Scientist: The target is an oxidoreductase with this sequence: MLVQLLACGLATLAGASPPLTARGIITPRNLTLSWEMLPTGSQQQFRGLSAVSDRVAWVSGTGATVLRTVDGGASWESVGPPGLTGDADADAELQFRDVQAFSADRAVILSIGPGAESRVYVTADGGKSWRRTFTNDEPTAFYNCMDFEDNDNDGDGDDDDNSGARGFAVSDPVDGKFRLIETGDGGRSWTVVDPSGMAPALEGEFGFAASGTCISTAAGRWYLATGGVDPGRVLRSADGRRGWEASGSGVGGGGSAGVFSVRFRDAVHGIATGGDFNAANGSARTAAWSEDGGETWTASEMFPGGYRSGVAWAPGLCGGVAVAVGPSGSDVTLDGGRTWRTFDTGSFDSVECLAGRVCWASGSRGRVAKLRLG

The starting design is a 67-residue minibinder: MLTKEERRKKFIKDFVRIILKLPQLNGKVTKKSIRKVIRLLLPHFGLIEEDFSKEEMEDMENYDKKL

In silico complex, binder last:
Amino acid sequence: MLVQLLACGLATLAGASPPLTARGIITPRNLTLSWEMLPTGSQQQFRGLSAVSDRVAWVSGTGATVLRTVDGGASWESVGPPGLTGDADADAELQFRDVQAFSADRAVILSIGPGAESRVYVTADGGKSWRRTFTNDEPTAFYNCMDFEDNDNDGDGDDDDNSGARGFAVSDPVDGKFRLIETGDGGRSWTVVDPSGMAPALEGEFGFAASGTCISTAAGRWYLATGGVDPGRVLRSADGRRGWEASGSGVGGGGSAGVFSVRFRDAVHGIATGGDFNAANGSARTAAWSEDGGETWTASEMFPGGYRSGVAWAPGLCGGVAVAVGPSGSDVTLDGGRTWRTFDTGSFDSVECLAGRVCWASGSRGRVAKLRLG
Amino acid sequence: MLTKEERRKKFIKDFVRIILKLPQLNGKVTKKSIRKVIRLLLPHFGLIEEDFSKEEMEDMENYDKKL
Repeated sequence: MLVQLLACGLATLAGASPPLTARGIITPRNLTLSWEMLPTGSQQQFRGLSAVSDRVAWVSGTGATVLRTVDGGASWESVGPPGLTGDADADAELQFRDVQAFSADRAVILSIGPGAESRVYVTADGGKSWRRTFTNDEPTAFYNCMDFEDNDNDGDGDDDDNSGARGFAVSDPVDGKFRLIETGDGGRSWTVVDPSGMAPALEGEFGFAASGTCISTAAGRWYLATGGVDPGRVLRSADGRRGWEASGSGVGGGGSAGVFSVRFRDAVHGIATGGDFNAANGSARTAAWSEDGGETWTASEMFPGGYRSGVAWAPGLCGGVAVAVGPSGSDVTLDGGRTWRTFDTGSFDSVECLAGRVCWASGSRGRVAKLRLG
Repeated sequence: MLTKEERRKKFIKDFVRIILKLPQLNGKVTKKSIRKVIRLLLPHFGLIEEDFSKEEMEDMENYDKKL
């Protein structure tokens, strides 16, 4: 603790504000970061990732597959809803591209796709049973991501401890506006949010179901990451329902490009990552940062080593630490997203970091990994 | 109240947007997946295949060649 505070002091309290360049910012070049690979026995692509602790994590993805560990990734149990592969057509398999786990027992999964392929399922028994709580009936919607507020447990109340987490799932635009569904009960029921509170989408604008982090919440605010057109944008709202406002992000956009992940660590400090998923090694315009709660964004001075589909803040020393992952590698920042350093070249899609500086990552060919920062 | 021509234009915009998303699902857009999207959207816009020319239908069904 004390050493961490002094290191932050050197980066931020060094008298007259030195430039936020390598000279004035502690860089990660002295850190040896390595993913510990955790074999899953699966070949599925796990874009859904929810890390509950250093021992409990859920991954979800292709083939309607959901895996859970309760032993830190030493073993994995298949816990997905039964009977979903080959839905009524052998060519149509659901992909659960987002998962939010509240515990080893309670989780919510989102499948993506056009029409009724966008669905939500919930479990309260560790995946022994699932209930389908949402099926999209809007033909022009395509759901991409979901997120939930953190404080859904209040301890020892008789009738009020039902995992009442508030959350949203976001669809691509319907009638020119990103569409939201909202839950107030941890995903057990959903309502469509009144579109009058949503800002207009740009022509051709949509979101990406790459890591489940194209919608996120921090400090009561909600954020959406967008692409499909240039530049990628970030939308924000104080309550997730109304007053949505859009800002350019400094991240490049296009038909396969935009902001894929947006994460705030508090009310003011955010990172947006993305790029072009068809150019996995393209590093230009792949990250940006905010220090005013997403009102304005600044492109990174040194970009990640390629397209990065997921980013997560790692709680720690001075709050400037985050990890980004993508199909061509992984990067770390120590300065809140201003500069990035590549530390791995293996393929991942999603990353989540916990208090205690443990990060989990997941991706293609059954890949799941864990690391500790510091 | 939207005219048929206005409904056709909206259909094409949403068709293109959804088709651009299909690579995220399977890595490759197929004619089968394109036809599923067309069948999903036609009744939503109050349209039938005959509201499009053969050339227009062929262009949509072969949209994978534009990706």

How does it sit?

Colleague: Every structure and binding outcome here is computed rather than measured. On binder helix 1, K21 lies against the target's F142 and F206, forms a salt bridge with D172, and hydrogen-bonds to N144 and the G207 backbone. Binder K13 pairs with target E203, while binder L25 rests on target I112, G113 and F142. Helix 2 sets L40 and H44 against the target loops around P114 and P139.

Scientist: With that as the reference, what does L40R do?

Colleague: It gives a predicted loss. Leucine spans target P114, G115 and P139, whereas arginine keeps only P114. A flexible, charged side chain probably suits these nonpolar proline rings less well.

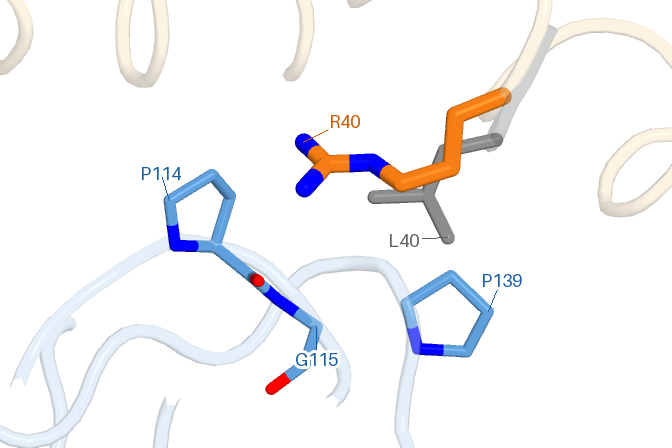
L40R beside target P114, G115 and P139, with the old side chain gray, the new one orange and target residues blue. The close-ups each come from a single predicted structure, whose polar contacts are dashed; the discussion ignores those that don't recur across predictions.

Scientist: What about K10R/N26E, on helix 1?

Colleague: The predicted loss is large. The original residues only graze target D175 and Q95, respectively, yet the mutant cannot be placed reliably. Those faint contacts don't explain it, and neither edit can be singled out.

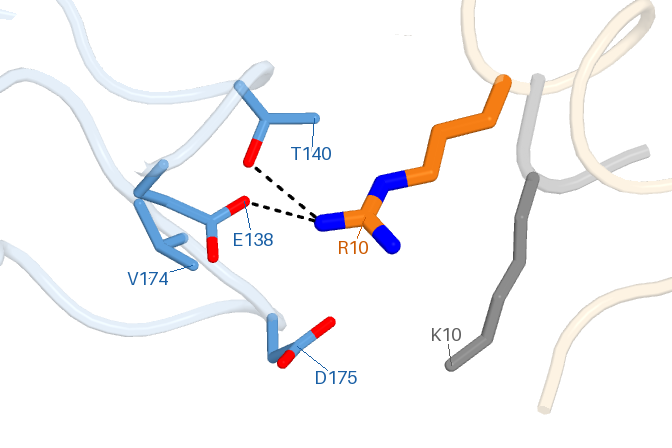
K10R with target E138, T140, V174 and D175.

Scientist: And R17Q/K21I, on the same helix?

Colleague: Another large predicted loss, again without a dependable pose. In the reference, R17 hydrogen-bonds to the target backbone at T140 and P173. Glutamine is shorter and neutral, and isoleucine cannot supply K21's salt bridge or side-chain hydrogen bonds. Either edit could be responsible.

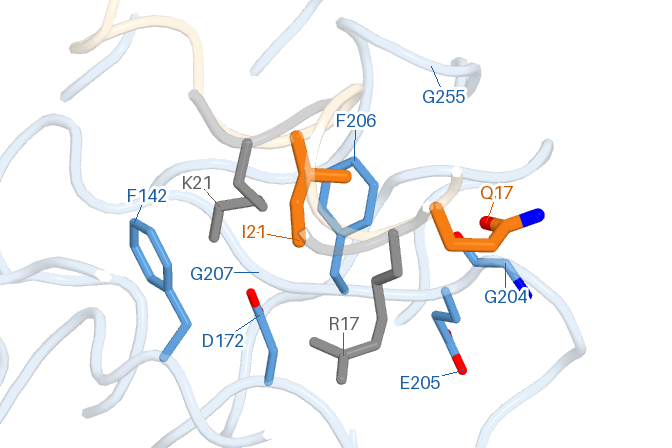
R17Q/K21I laid onto the earlier pose, with target F142, D172, F206 and G207.

Scientist: How does L25E/H44K fare?

Colleague: It brings a predicted gain and becomes the reference. H44's hydrogen bond to target E138 becomes a salt bridge from K44, which also lies against target P139 and T140. The pose shifts, and E25 leaves leucine's hydrophobic patch, only brushing target Q45, S364 and R365. Binder I18 picks up target P114 and F142. The new charge pair may help, but the edits aren't separated.

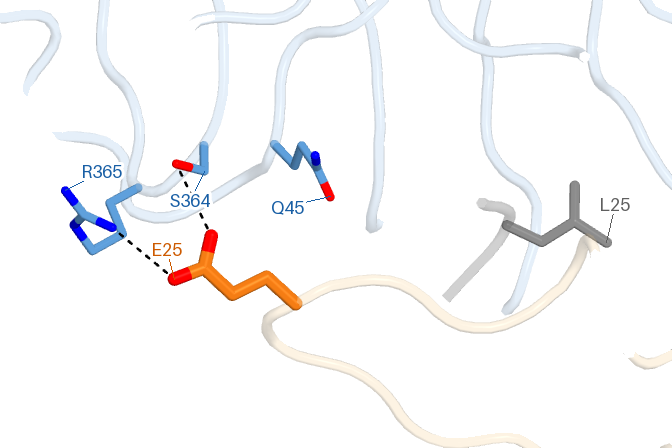
L25E with target Q45, S364 and R365, the old binder laid onto the new pose.

Scientist: What happens with D14E/V29I?

Colleague: A large loss is predicted. D14, on helix 1, skims target T140, while E14 has no lasting target contact. Neither residue at loop position 29 has one either. Binder V37 loses target P114, but the contacts hardly explain so large an effect.

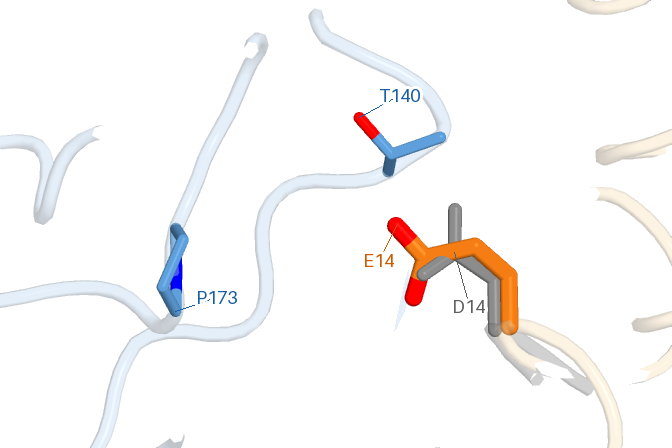
D14E with target T140 and P173.

Scientist: And Q24L, on helix 1?

Colleague: That is a predicted loss. Glutamine lies against target T62 and Q95, while leucine turns to F277. Although binder E25 gains a salt bridge with target R47, the backbones of binder K21 and L22 lose hydrogen bonds to target R97 and Q95. The new contacts apparently don't compensate.

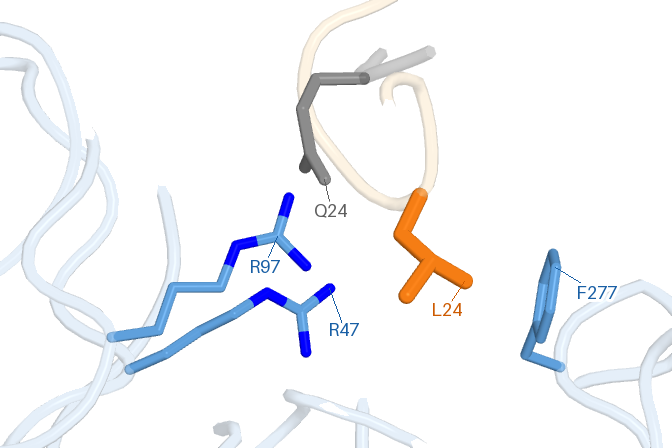
Q24L with target R47, R97 and F277, the old binder laid onto the new pose.

Scientist: What comes of P23M/P43K?

Colleague: A predicted gain, so both edits join the reference. Each removes a helix proline, and neither new side chain holds a target contact. Neighbouring binder Q24, however, gains hydrogen bonds to target R47 and R97. Proline restricts the backbone and lacks an amide hydrogen, so the benefit may come through helix shape.

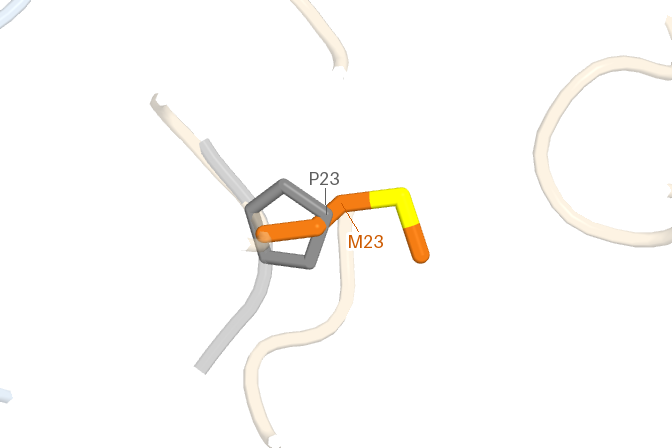
P23M, with no target residue close enough to draw.

Scientist: How about F45Y, on helix 2?

Colleague: This mutant shows a predicted gain and takes over as the reference. Phenylalanine rests on target T140, but tyrosine has no persistent target contact. The pose shifts: binder K21 settles against target D172, binder Q24 meets target F206, and binder E25's backbone hydrogen-bonds to target R97. Binder R17 lets go of D172 and F206. The added hydroxyl seems to act indirectly, by reseating the binder.

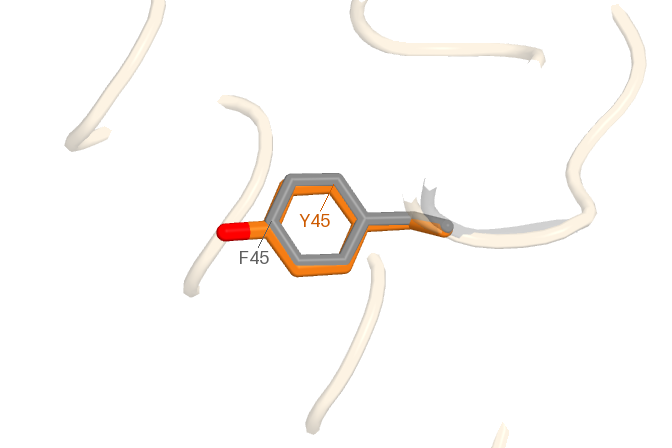
F45Y, the old binder laid onto the new pose, with no target residue close enough to draw.

Scientist: What does K13R/L41E do?

Colleague: It produces a large predicted loss. R13 preserves the salt bridge to target E203, while E41, on helix 2, loses leucine's slight touch on target T140. The binder shifts, undoing the packing that its K21 and Q24 gain with F45Y. An extra negative charge may suit this acidic site poorly, though arginine's bulk could also matter.

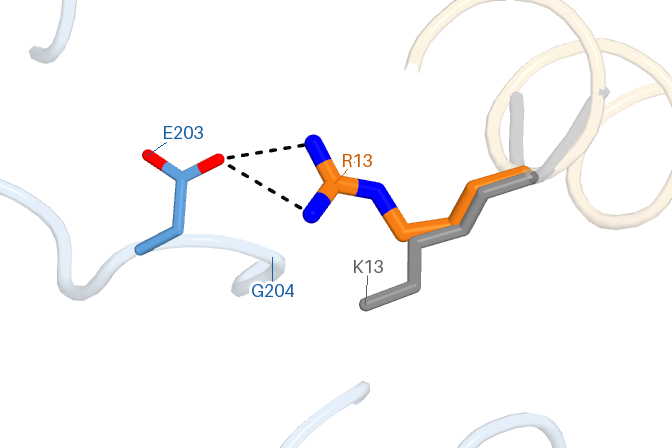
K13R with target E203 and G204, the old binder laid onto the new pose.

Scientist: And K13S/E25L?

Colleague: Here too the predicted loss is large. In the present reference, E25 forms a salt bridge with target R97 and hydrogen-bonds to the target's A209 backbone. Leucine lies against target I112 and F142 but can make neither bond. Serine also gives up the salt bridge to target E203, so both edits plausibly contribute.

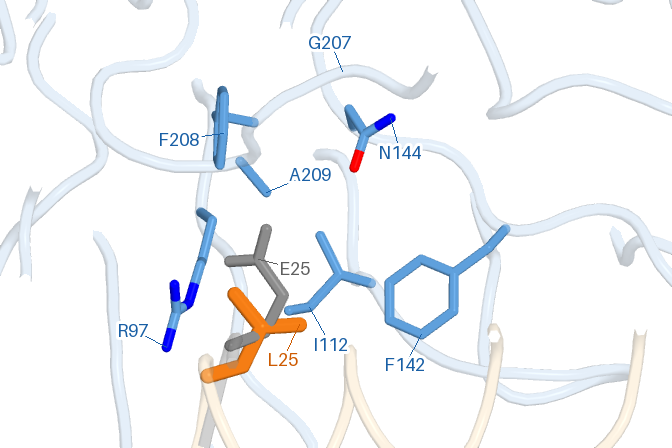
E25L with target R97, I112, F142 and A209.

Scientist: What is the outcome for L40Y?

Colleague: A predicted loss. Tyrosine keeps target G115 and P139 but misses P114, and binder K44 loses a salt bridge with target D175. Like arginine, it covers only part of leucine's patch, suggesting that fit across both loops matters.

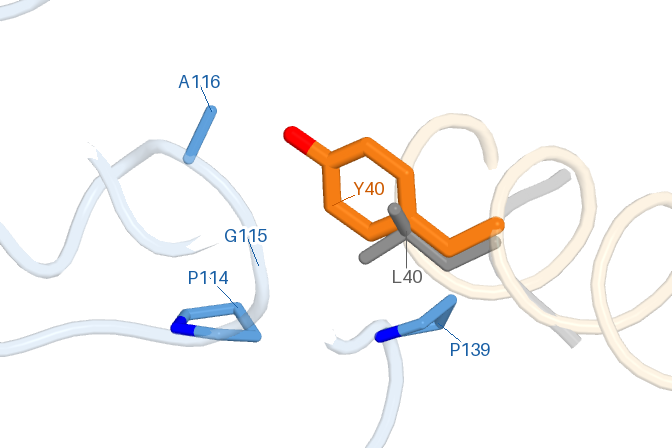
L40Y with target P114, G115, A116 and P139.

Scientist: How does E25F/L41R compare?

Colleague: It suffers a large predicted loss. F25 abandons glutamate's bonds and lies against target R47, F277, Y307 and P327. R41 gains a hydrogen bond to the target's P139 backbone, but the pose moves and binder K13 parts from target E203. The aromatic packing seemingly cannot replace what is lost.

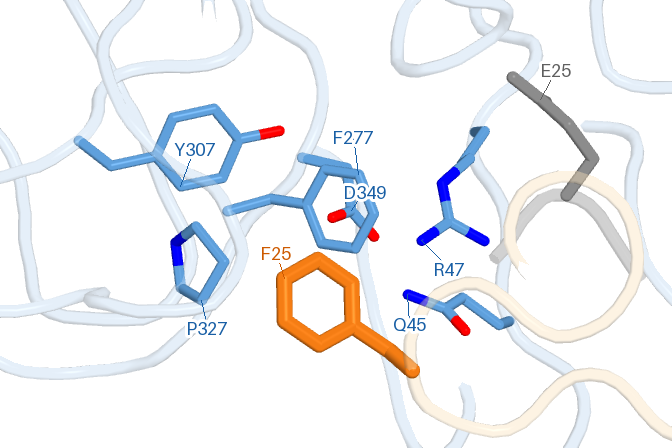
E25F with target R47, F277, Y307 and P327, the old binder laid onto the new pose.

Scientist: And E25S/L41Q?

Colleague: The prediction is again a large loss. Serine, short and uncharged, only grazes target Q45 and R47, and Q41 finds no lasting partner. In the shifted pose, binder K21 and Q24 lose packing against target D172 and F206. Losing glutamate's bonds is a plausible cause, though not an isolated one.

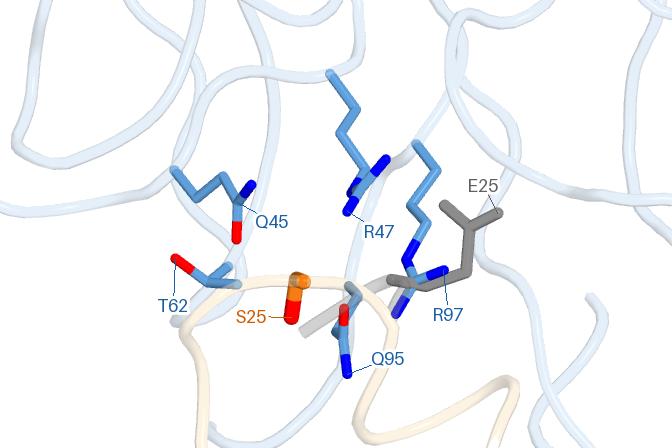
E25S with target Q45, R47 and R97, the old binder laid onto the new pose.

Scientist: What about I18V/V37R, one edit on each helix?

Colleague: That mutant takes a large predicted loss. Position 18 moves from target T140 to P114 and F142, and R37 keeps valine's contact with P114 while adding a salt bridge to target E117. But the binder shifts, and its K21, L22 and Q24 lose packing. The local additions probably cost more elsewhere than they provide.

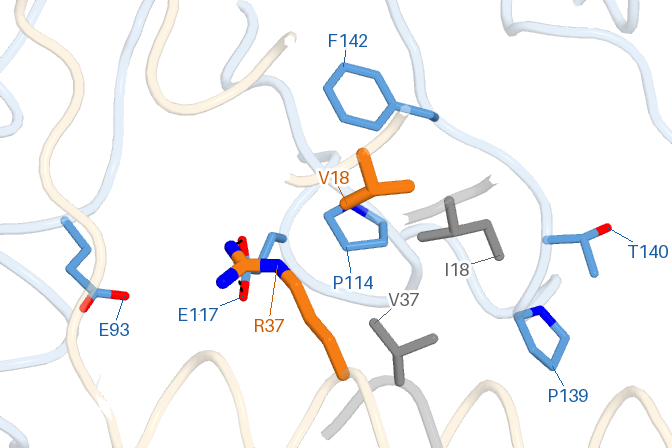
I18V/V37R with target P114, E117, T140 and F142.

Scientist: And R17L/E25D?

Colleague: It comes out as a large predicted loss. R17 only skims target T140 and P173, while L17 rests on target F206. D25 keeps the negative charge but sits at target Q45, away from R97 and A209, as the pose shifts. Aspartate may be too short for glutamate's role, although L17 could also drive the move.

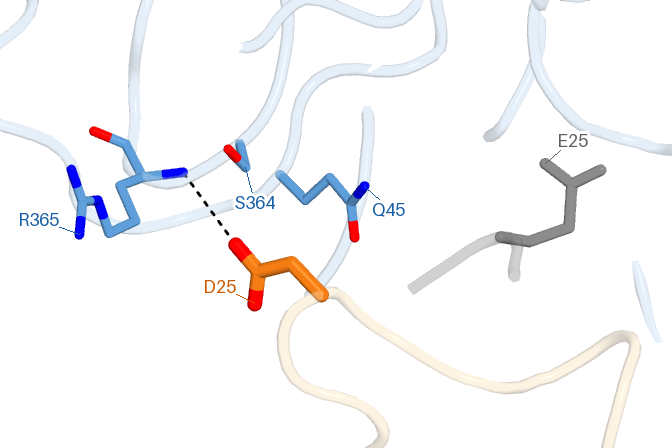
E25D with target Q45, S364 and R365, the old binder laid onto the new pose.

Scientist: Which design is best overall?

Colleague: The one carrying P23M/L25E/P43K/H44K/F45Y, a large predicted gain over the start, with a confidently modelled interface. Its sequence is: MLTKEERRKKFIKDFVRIILKLMQENGKVTKKSIRKVIRLLLKKYGLIEEDFSKEEMEDMENYDKKL

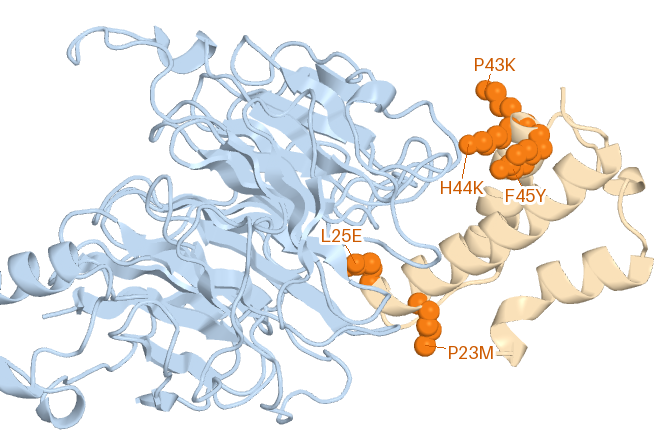
The whole final complex, with the target pale blue, the binder pale orange and side chains that differ from the start as orange spheres.

Scientist: So what does this target want from a binder?

Colleague: The predictions favor matched charges around compact nonpolar contacts. On binder helix 1, that means lysine at 13 for target E203, lysine at 21 for target D172 and N144, and glutamate at 25 for target R97 and the A209 backbone. Glutamine is preferred to leucine at 24. On helix 2, they favor leucine at 40 across target P114, G115 and P139, and lysine at 44 for target E138 and D175. Tyrosine at 45 and the joint removal of the prolines at 23 and 43 appear to help indirectly.

They disfavor arginine or tyrosine at 40, and replacing K13, K21, E25 or L41, though the evidence for those four comes only from paired edits. They also argue against adding a local contact at the expense of how K21, Q24 and E25 sit on the target.